Client: The target is a bacterial matrixin family metalloprotease.

Target sequence: MGNPTVVVAGESIPTQESPTGVPEATEEPREIISLSISLFLLMDDEEDPDLEISTHRTEADLREILEGMNEIWSQASIRLELDTVESVEVPEPMLRGMLAGDLRPFFREVGGGIALPQTSTINGFYLRRVGGPNGINPFRSRTFFVIDEPSVFDRRVSSHEVGHMLGLHHVLDDPSRLLYPGTNGMVLTGDEATVARYFAHGIRDGVR

Starting binder: EELSTEELKEELKEVVEEAREFAEENGDYSPAKPVYPYNLDDDINRLFALLIFTEKGQDLFRRIDEIEEELYNQGIFVY

Modelled complex:
Amino acid sequence: MGNPTVVVAGESIPTQESPTGVPEATEEPREIISLSISLFLLMDDEEDPDLEISTHRTEADLREILEGMNEIWSQASIRLELDTVESVEVPEPMLRGMLAGDLRPFFREVGGGIALPQTSTINGFYLRRVGGPNGINPFRSRTFFVIDEPSVFDRRVSSHEVGHMLGLHHVLDDPSRLLYPGTNGMVLTGDEATVARYFAHGIRDGVR
Amino acid sequence: EELSTEELKEELKEVVEEAREFAEENGDYSPAKPVYPYNLDDDINRLFALLIFTEKGQDLFRRIDEIEEELYNQGIFVY
């Protein structure tokens, strides 16, 4: 590791002009689009939550995830500003159904506007499991779900679902990309940023 | 009138192809190979980066969303 401007990581040595590197921000300056986001911990409705079905995450965990999400979304000059972090009590039968992957009853009551605030807020729900996937954003709604122990980084899976919400489709041949399913890829391209920013404006302005 | 899963998938392919033809006629986009809805690579996001600011492109994107929502309602998860 010493001083080498030459790499010892098994790759060819790059032609070196500046050892501190210059590949800082290749993006052009642009307006930062701020979106409100609320994050929710799904717990059963018992006085003492059942740890088999209630999330083990804490509010501090969600704040840390949001920090990481903002690092990723800074590639598109989009900032997620926290509105609220809170626990939501879910009737035990409904929560058990969600753990098995049946989100429809909950989505109808919560994602359909029962407990959600304004049309300009993104909502993330964190729970023990949701069937098989690490996370899901049902049909580009302003609602996403992420499990307690995803097989990839928390900041990545949550950001991936926001990407769907912002109009992005899966990428199938580049595992470094945020929209590649099931990896820790975190890269957004300029084209992806363009699409995501278009939809972010729509959410911020209350038309989406 | 409810379309079958197969009909919806076919309609989705047609809408994506319409978007490609529109982009080729009205922009600098010229993909090296065709992109179909369920053989996705990064071209579909690139396609809509060119189109999303036009009324036609926004309409095509909305038609895609409606088809995907109906597939989801039929139990086909496309995200």
């Amino acid at each position: 590791m010493g001083n080498p401007t030459v790499v010892v990581a098994g790759e060819s040595i790059p032609t070196q002009e500046s050892p501190t590197g210059v590949p800082e921000a290749t993006e052009e300056p642009r307006e930062i689009i701020s979106l409100s986001i609320s994050l929710f911990l799904l717990m059963d409705d018992e006085e003492d939550p059942d740890l088999e079905i209630s999330t083990h995450r804490t509010e501090a965990d969600l704040r840390e995830i949001l920090e990481g999400m903002n690092e990723i979304w800074s590639q598109a000059s989009i900032r997620l500003e926290l509105d609220t972090v809170e626990s939501v009590e879910v009737p035990e039968p409904m929560l058990r159904g969600m753990l098995a992957g049946d989100l429809r009853p909950f989505f109808r009551e919560v994602g359909g506007g029962i407990a959600l605030p304004q049309t300009s807020t993104i909502n993330g729900f964190y729970l023990r499991r949701v069937g098989g996937p690490n996370g899901i954003n049902p049909f580009r709604s302003r609602t996403f779900f992420v499990i307690d122990e995803p097989s990839v980084f928390d900041r990545r899976v949550s950001s991936h679902e926001v990407g769907h919400m912002l109009g992005l489709h899966h990428v199938l041949d580049d595992p470094s990309r945020l929209l590649y399913p099931g990896t820790n890829g975190m890269v957004l391209t300029g084209d992806e940023a363009t699409v995501a920013r278009y939809f972010a404006h729509g959410i911020r302005d209350g038309v989406r | 009138e409810e379309l079958s899963t197969e009909e919806l998938k076919e309609e989705l392919k047609e809408v994506v192809e319409e978007a490609r033809e529109f982009a080729e006629e009205n922009g600098d986009y010229s993909p090296a190979k065709p992109v179909y809805p369920y053989n996705l690579d990064d071209d579909i996001n690139r396609l809509f980066a060119l189109l999303i600011f036009t009324e036609k492109g926004q309409d095509l994107f909305r038609r895609i969303d409606e088809i995907e929502e109906e597939l989801y309602n039929q139990g086909i998860f496309v995200y």

Consultant: Every structure and binding outcome here is computed, and nothing is measured.

Client: The first step changes I to M at position 52, where the binder's second helix rests against the target's Y198 and F199. Does that make a better or a worse binder?

Consultant: A far worse one, by prediction, with no reliable bound arrangement. Long, flexible methionine probably fits these aromatic rings less well than compact, branched isoleucine.

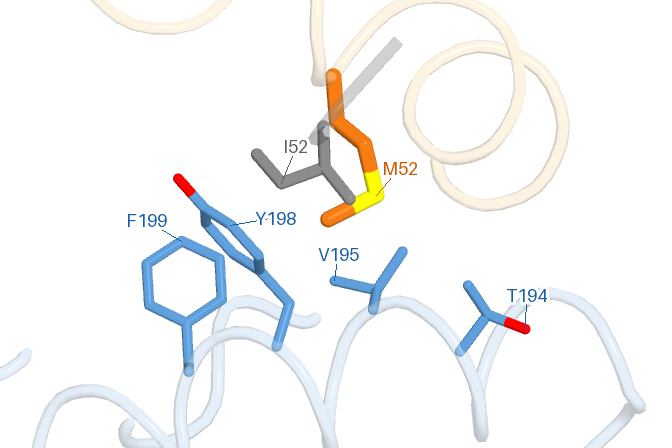
I to M at position 52 near target Y198 and F199, with the old side chain gray, the new orange and target residues blue. Here and below, any dashes link polar atoms that lie close in one sampled model; the text follows the consensus of the predictions, so the two can differ.

Client: Imagine the starting binder with only D to Y at position 28, a loop site without steady target contact. How does its affinity compare?

Consultant: Predicted affinity is higher, so this becomes the parent, the design that changes build on and are judged against. Tyrosine makes no lasting contact either, leaving the gain unexplained.

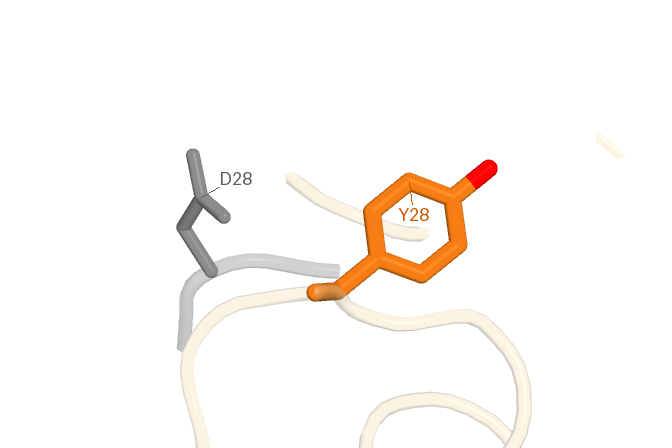
D to Y at position 28, with no target residue nearby.

Client: Binder N45, in the second helix, touches target L168 and E192 and hydrogen-bonds to E192 and the H169 backbone. Tell me plainly whether N to P at position 45 helps or harms.

Consultant: It harms predicted binding severely, and no convincing complex emerges. Proline lacks the amide that makes those bonds and may also distort the helix.

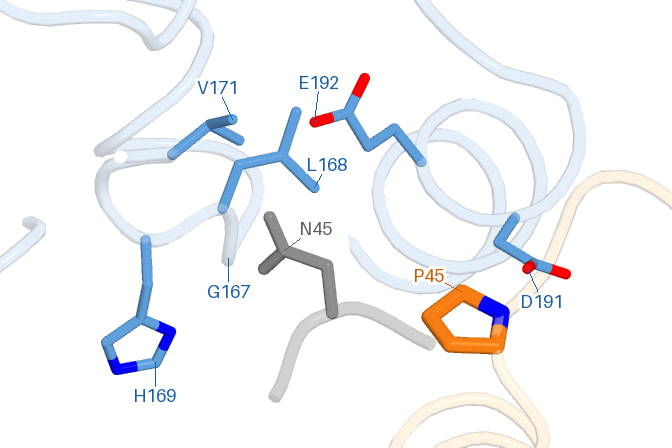
N to P at position 45, overlaid on the parent's pose near target L168, H169 and E192.

Client: Back at the contact with target Y198 and F199, estimate whether I to T at position 52 improves, impairs or maintains binding.

Consultant: It is expected to impair binding greatly, and the binder's placement becomes uncertain. Threonine keeps the branching, but its hydroxyl probably suits this greasy patch poorly.

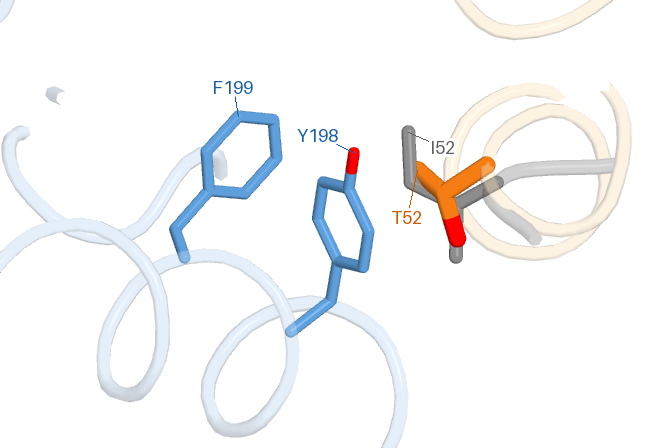
I to T at position 52, overlaid on the parent's pose near target Y198 and F199.

Client: Does N to I at position 45, replacing the hydrogen-bond partner of target H169 and E192, give a better or a worse binder?

Consultant: A much worse one in the predictions, with no trustworthy pose. Like proline, isoleucine has no polar side chain, which suggests those hydrogen bonds matter.

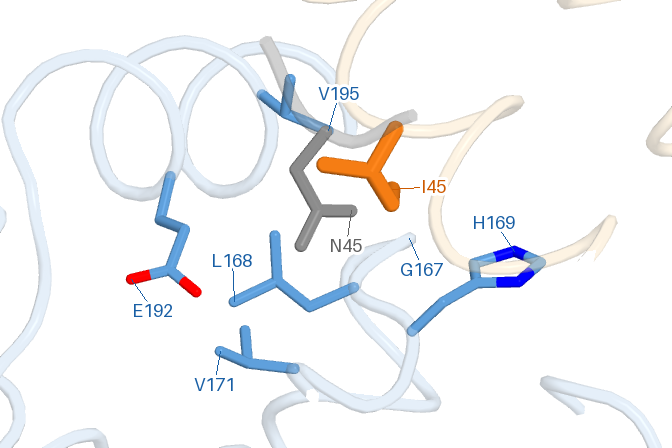
N to I at position 45 near target L168, H169 and E192.

Client: Binder F77 lies in a loop against target I136. With only F to L at position 77, how does affinity compare?

Consultant: Modelled affinity is roughly unchanged, and the parent stays. Leucine loses steady contact, while binder Y79 gives up target R140, hydrogen bond included, and meets H170. The I136 contact seems dispensable.

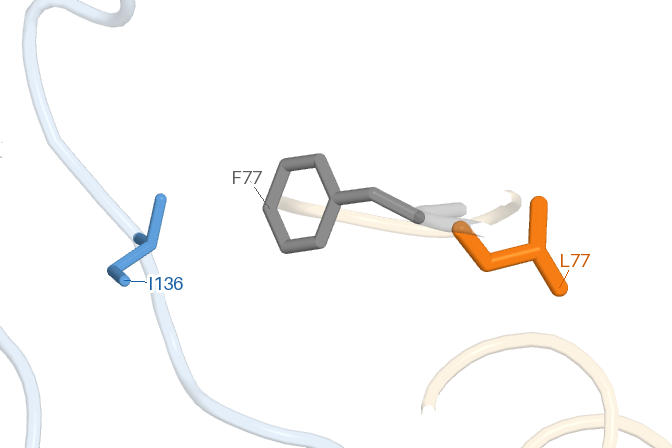
F to L at position 77 near target I136.

Client: Does a larger ring against target I136, F to W at position 77, help or harm?

Consultant: Neither, really, as predicted, so F77 stays. Tryptophan touches target L103 as well as I136, while binder Y79 loses its hydrogen bond to target R140. These may offset each other, or both may matter little.

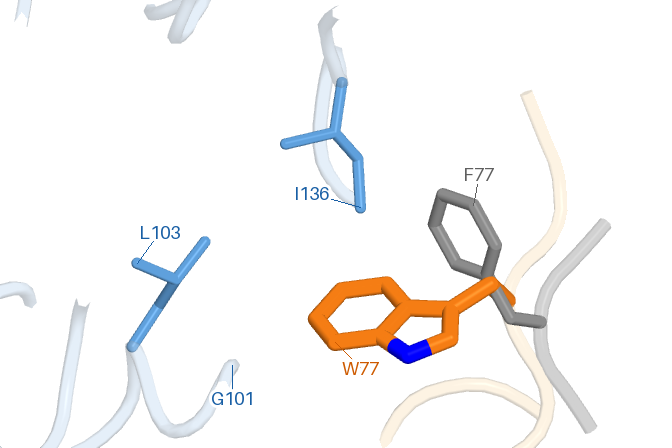
F to W at position 77 near target L103 and I136.

Client: Estimate the effect of I to V at position 52, shortening the side chain that meets target Y198 and F199.

Consultant: It likely maintains predicted binding, and the parent keeps I52. Valine holds Y198 but not F199. The pose shifts, and among other rearrangements binder D43 gains a salt bridge to target R177. Set beside methionine and threonine, this suggests the site needs both nonpolar character and branching near the backbone.

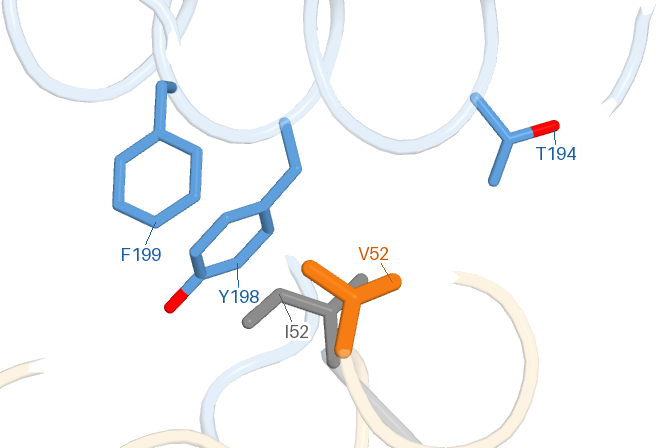
I to V at position 52 near target Y198 and F199.

Client: Binder E68, in the third helix, forms a salt bridge with target R140 and a hydrogen bond with H169. Is the binder better or worse with E to M at position 68?

Consultant: Worse, by prediction. Methionine only grazes target F139, the pose moves, and binder Y79 leaves target R140 for N137. Losing the carboxylate that serves both polar partners is the likely cost.

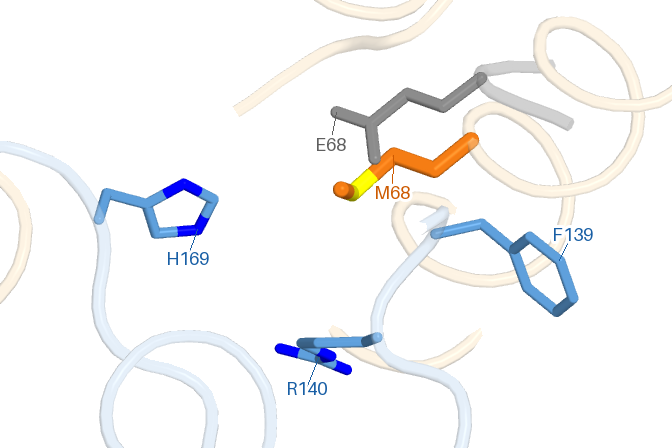
E to M at position 68 near target F139, R140 and H169.

Client: Imagine I to Y at position 44, where the second helix leans on target H169. How does affinity compare?

Consultant: Computed affinity is lower than the parent's. Tyrosine finds no stable contact, perhaps because its ring is too bulky to sit where isoleucine does.

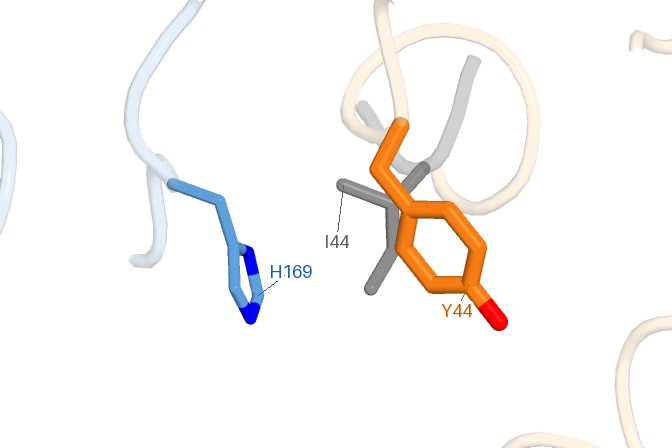
I to Y at position 44 near target H169.

Client: Binder F53, in the loop after that helix, covers target T194 and Y198. Plainly, does F to G at position 53 help or harm?

Consultant: It harms modelled binding. Glycine makes no steady contact, and although binder F48 now reaches target H169, the binder's I52 and F61 lose target F199 and G167, respectively. Binder Y79 also loses its hydrogen bond to target R140. The ring probably helps seat the surrounding interface.

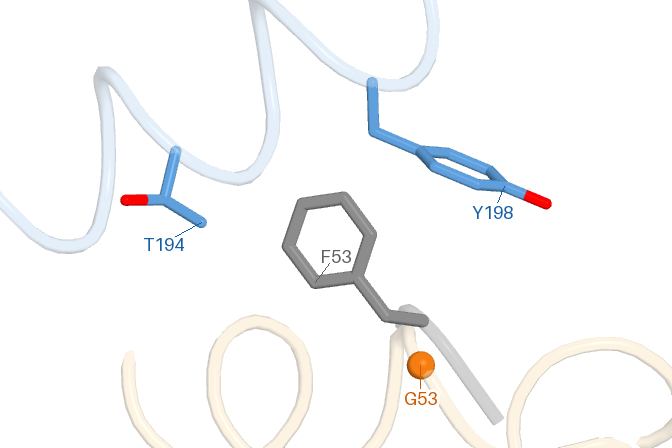
F to G at position 53 near target T194 and Y198.

Client: The binder's terminal Y79 touches target H164 and R140, hydrogen-bonding to the latter. Does Y to M at position 79 improve, impair or maintain binding?

Consultant: It is expected to maintain it, and the parent stands. Methionine lies against target P133, and its backbone hydrogen-bonds to target H170. This end of the chain seems able to settle in different ways.

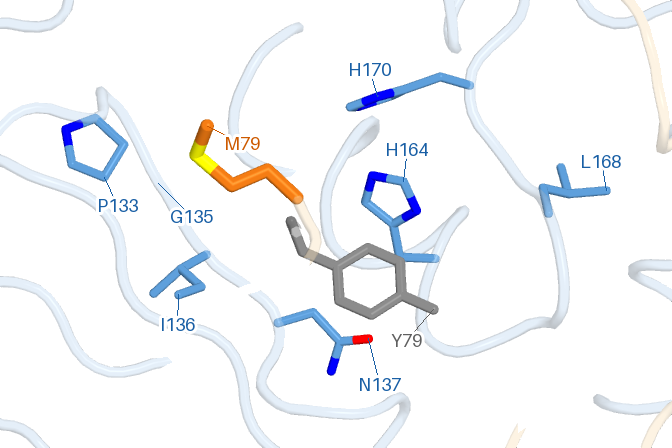
Y to M at position 79 near target P133, H164 and H170.

Client: Does F to T at position 53, again removing the ring from target T194 and Y198, make a better or a worse binder?

Consultant: A worse one, as computed. Threonine does not engage the target, and the binder shifts. Its D42 gains a salt bridge to target R177 but nears the like-charged E192, and its Q58 loses a hydrogen bond to target Y198. Like glycine, threonine probably offers too little nonpolar surface.

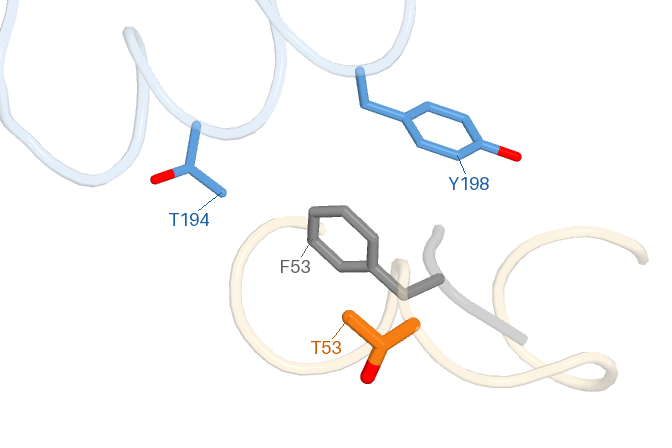
F to T at position 53 near target T194 and Y198.

Client: Suppose the only change is Y to K at position 38, a loop site with no lasting target contact. How does affinity compare?

Consultant: Predicted affinity is higher, and K38 joins Y28 in the new parent. Lysine has no steady partner on the target either, so the contacts do not explain this step.

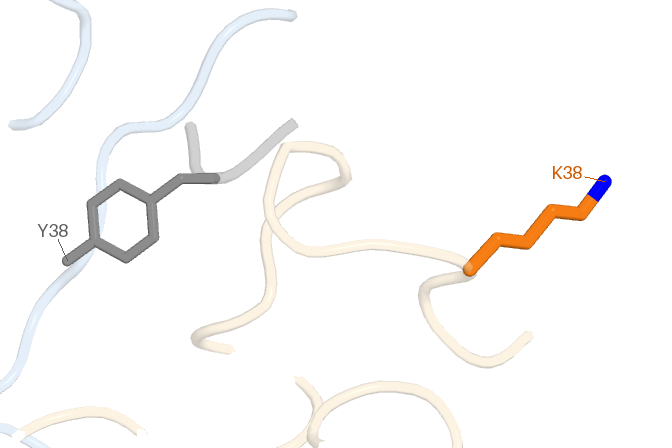
Y to K at position 38, with the old binder overlaid on the new pose and no target residue nearby.

Client: Binder D65, in the third helix, makes a salt bridge with target R140. Does D to E at position 65 help or harm?

Consultant: It helps predicted binding and is carried forward. The pose shifts, and glutamate pairs with target R208 instead. Its extra reach may let the binder's E65 and E68 each have their own arginine.

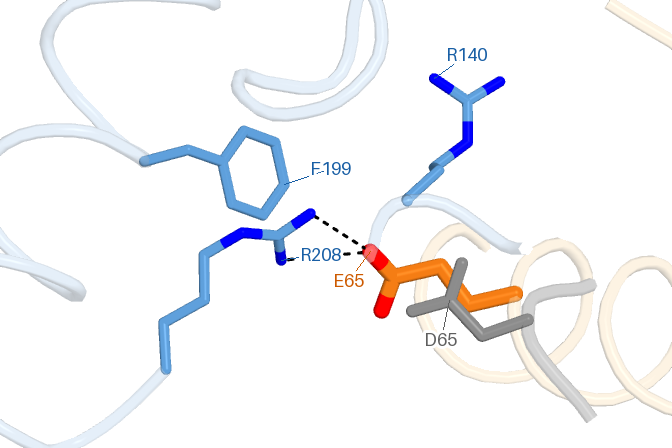
D to E at position 65 near target R140, F199 and R208.

Client: Binder R62, on the same helix, has no steady target contact. Estimate what R to E at position 62 does.

Consultant: It likely maintains modelled binding, so the parent keeps R62. Glutamate also stays unengaged, which may be why reversing the charge matters little.

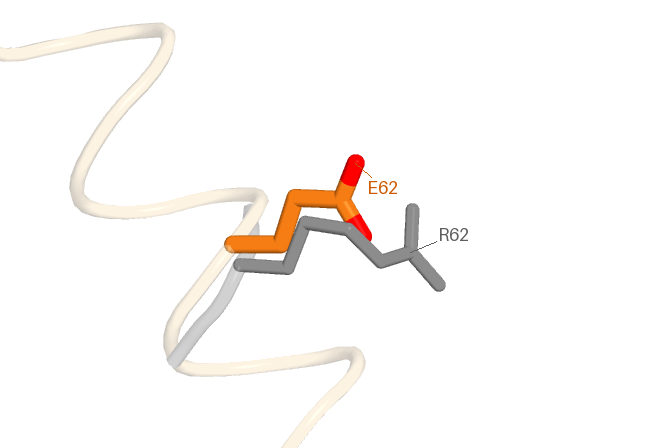
R to E at position 62, with no target residue nearby.

Client: Which design is best overall?

Consultant: The one combining D to Y at position 28, Y to K at position 38 and D to E at position 65. It is predicted to bind far better than the start, with a confidently modelled interface.

Its sequence: EELSTEELKEELKEVVEEAREFAEENGYYSPAKPVYPKNLDDDINRLFALLIFTEKGQDLFRRIEEIEEELYNQGIFVY

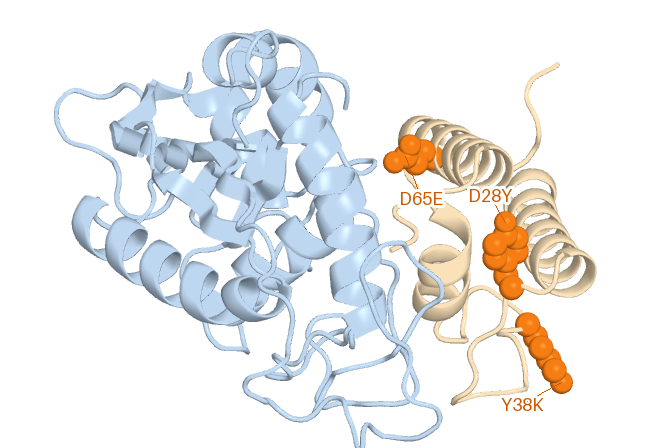
The final complex, with the target pale blue, the binder pale orange and the changed side chains as orange spheres.

Client: What does this target want from a binder?

Consultant: The predictions favor nonpolar side chains against the target helix bearing T194, Y198 and F199: isoleucine or valine at binder position 52, and a large group such as phenylalanine at 53. Around target H169, they favor the binder's I44 and the amide of N45, which also bonds to target E192. Glutamates at binder positions 65 and 68 suit target R208 and R140, respectively.

They also favor the binder's Y28 and K38, for reasons the contacts do not reveal, and tolerate the changes tried at 62, 77 and 79. They argue most strongly against proline or isoleucine at 45 and methionine or threonine at 52, and also against tyrosine at 44, small residues at 53 and losing the carboxylate at 68.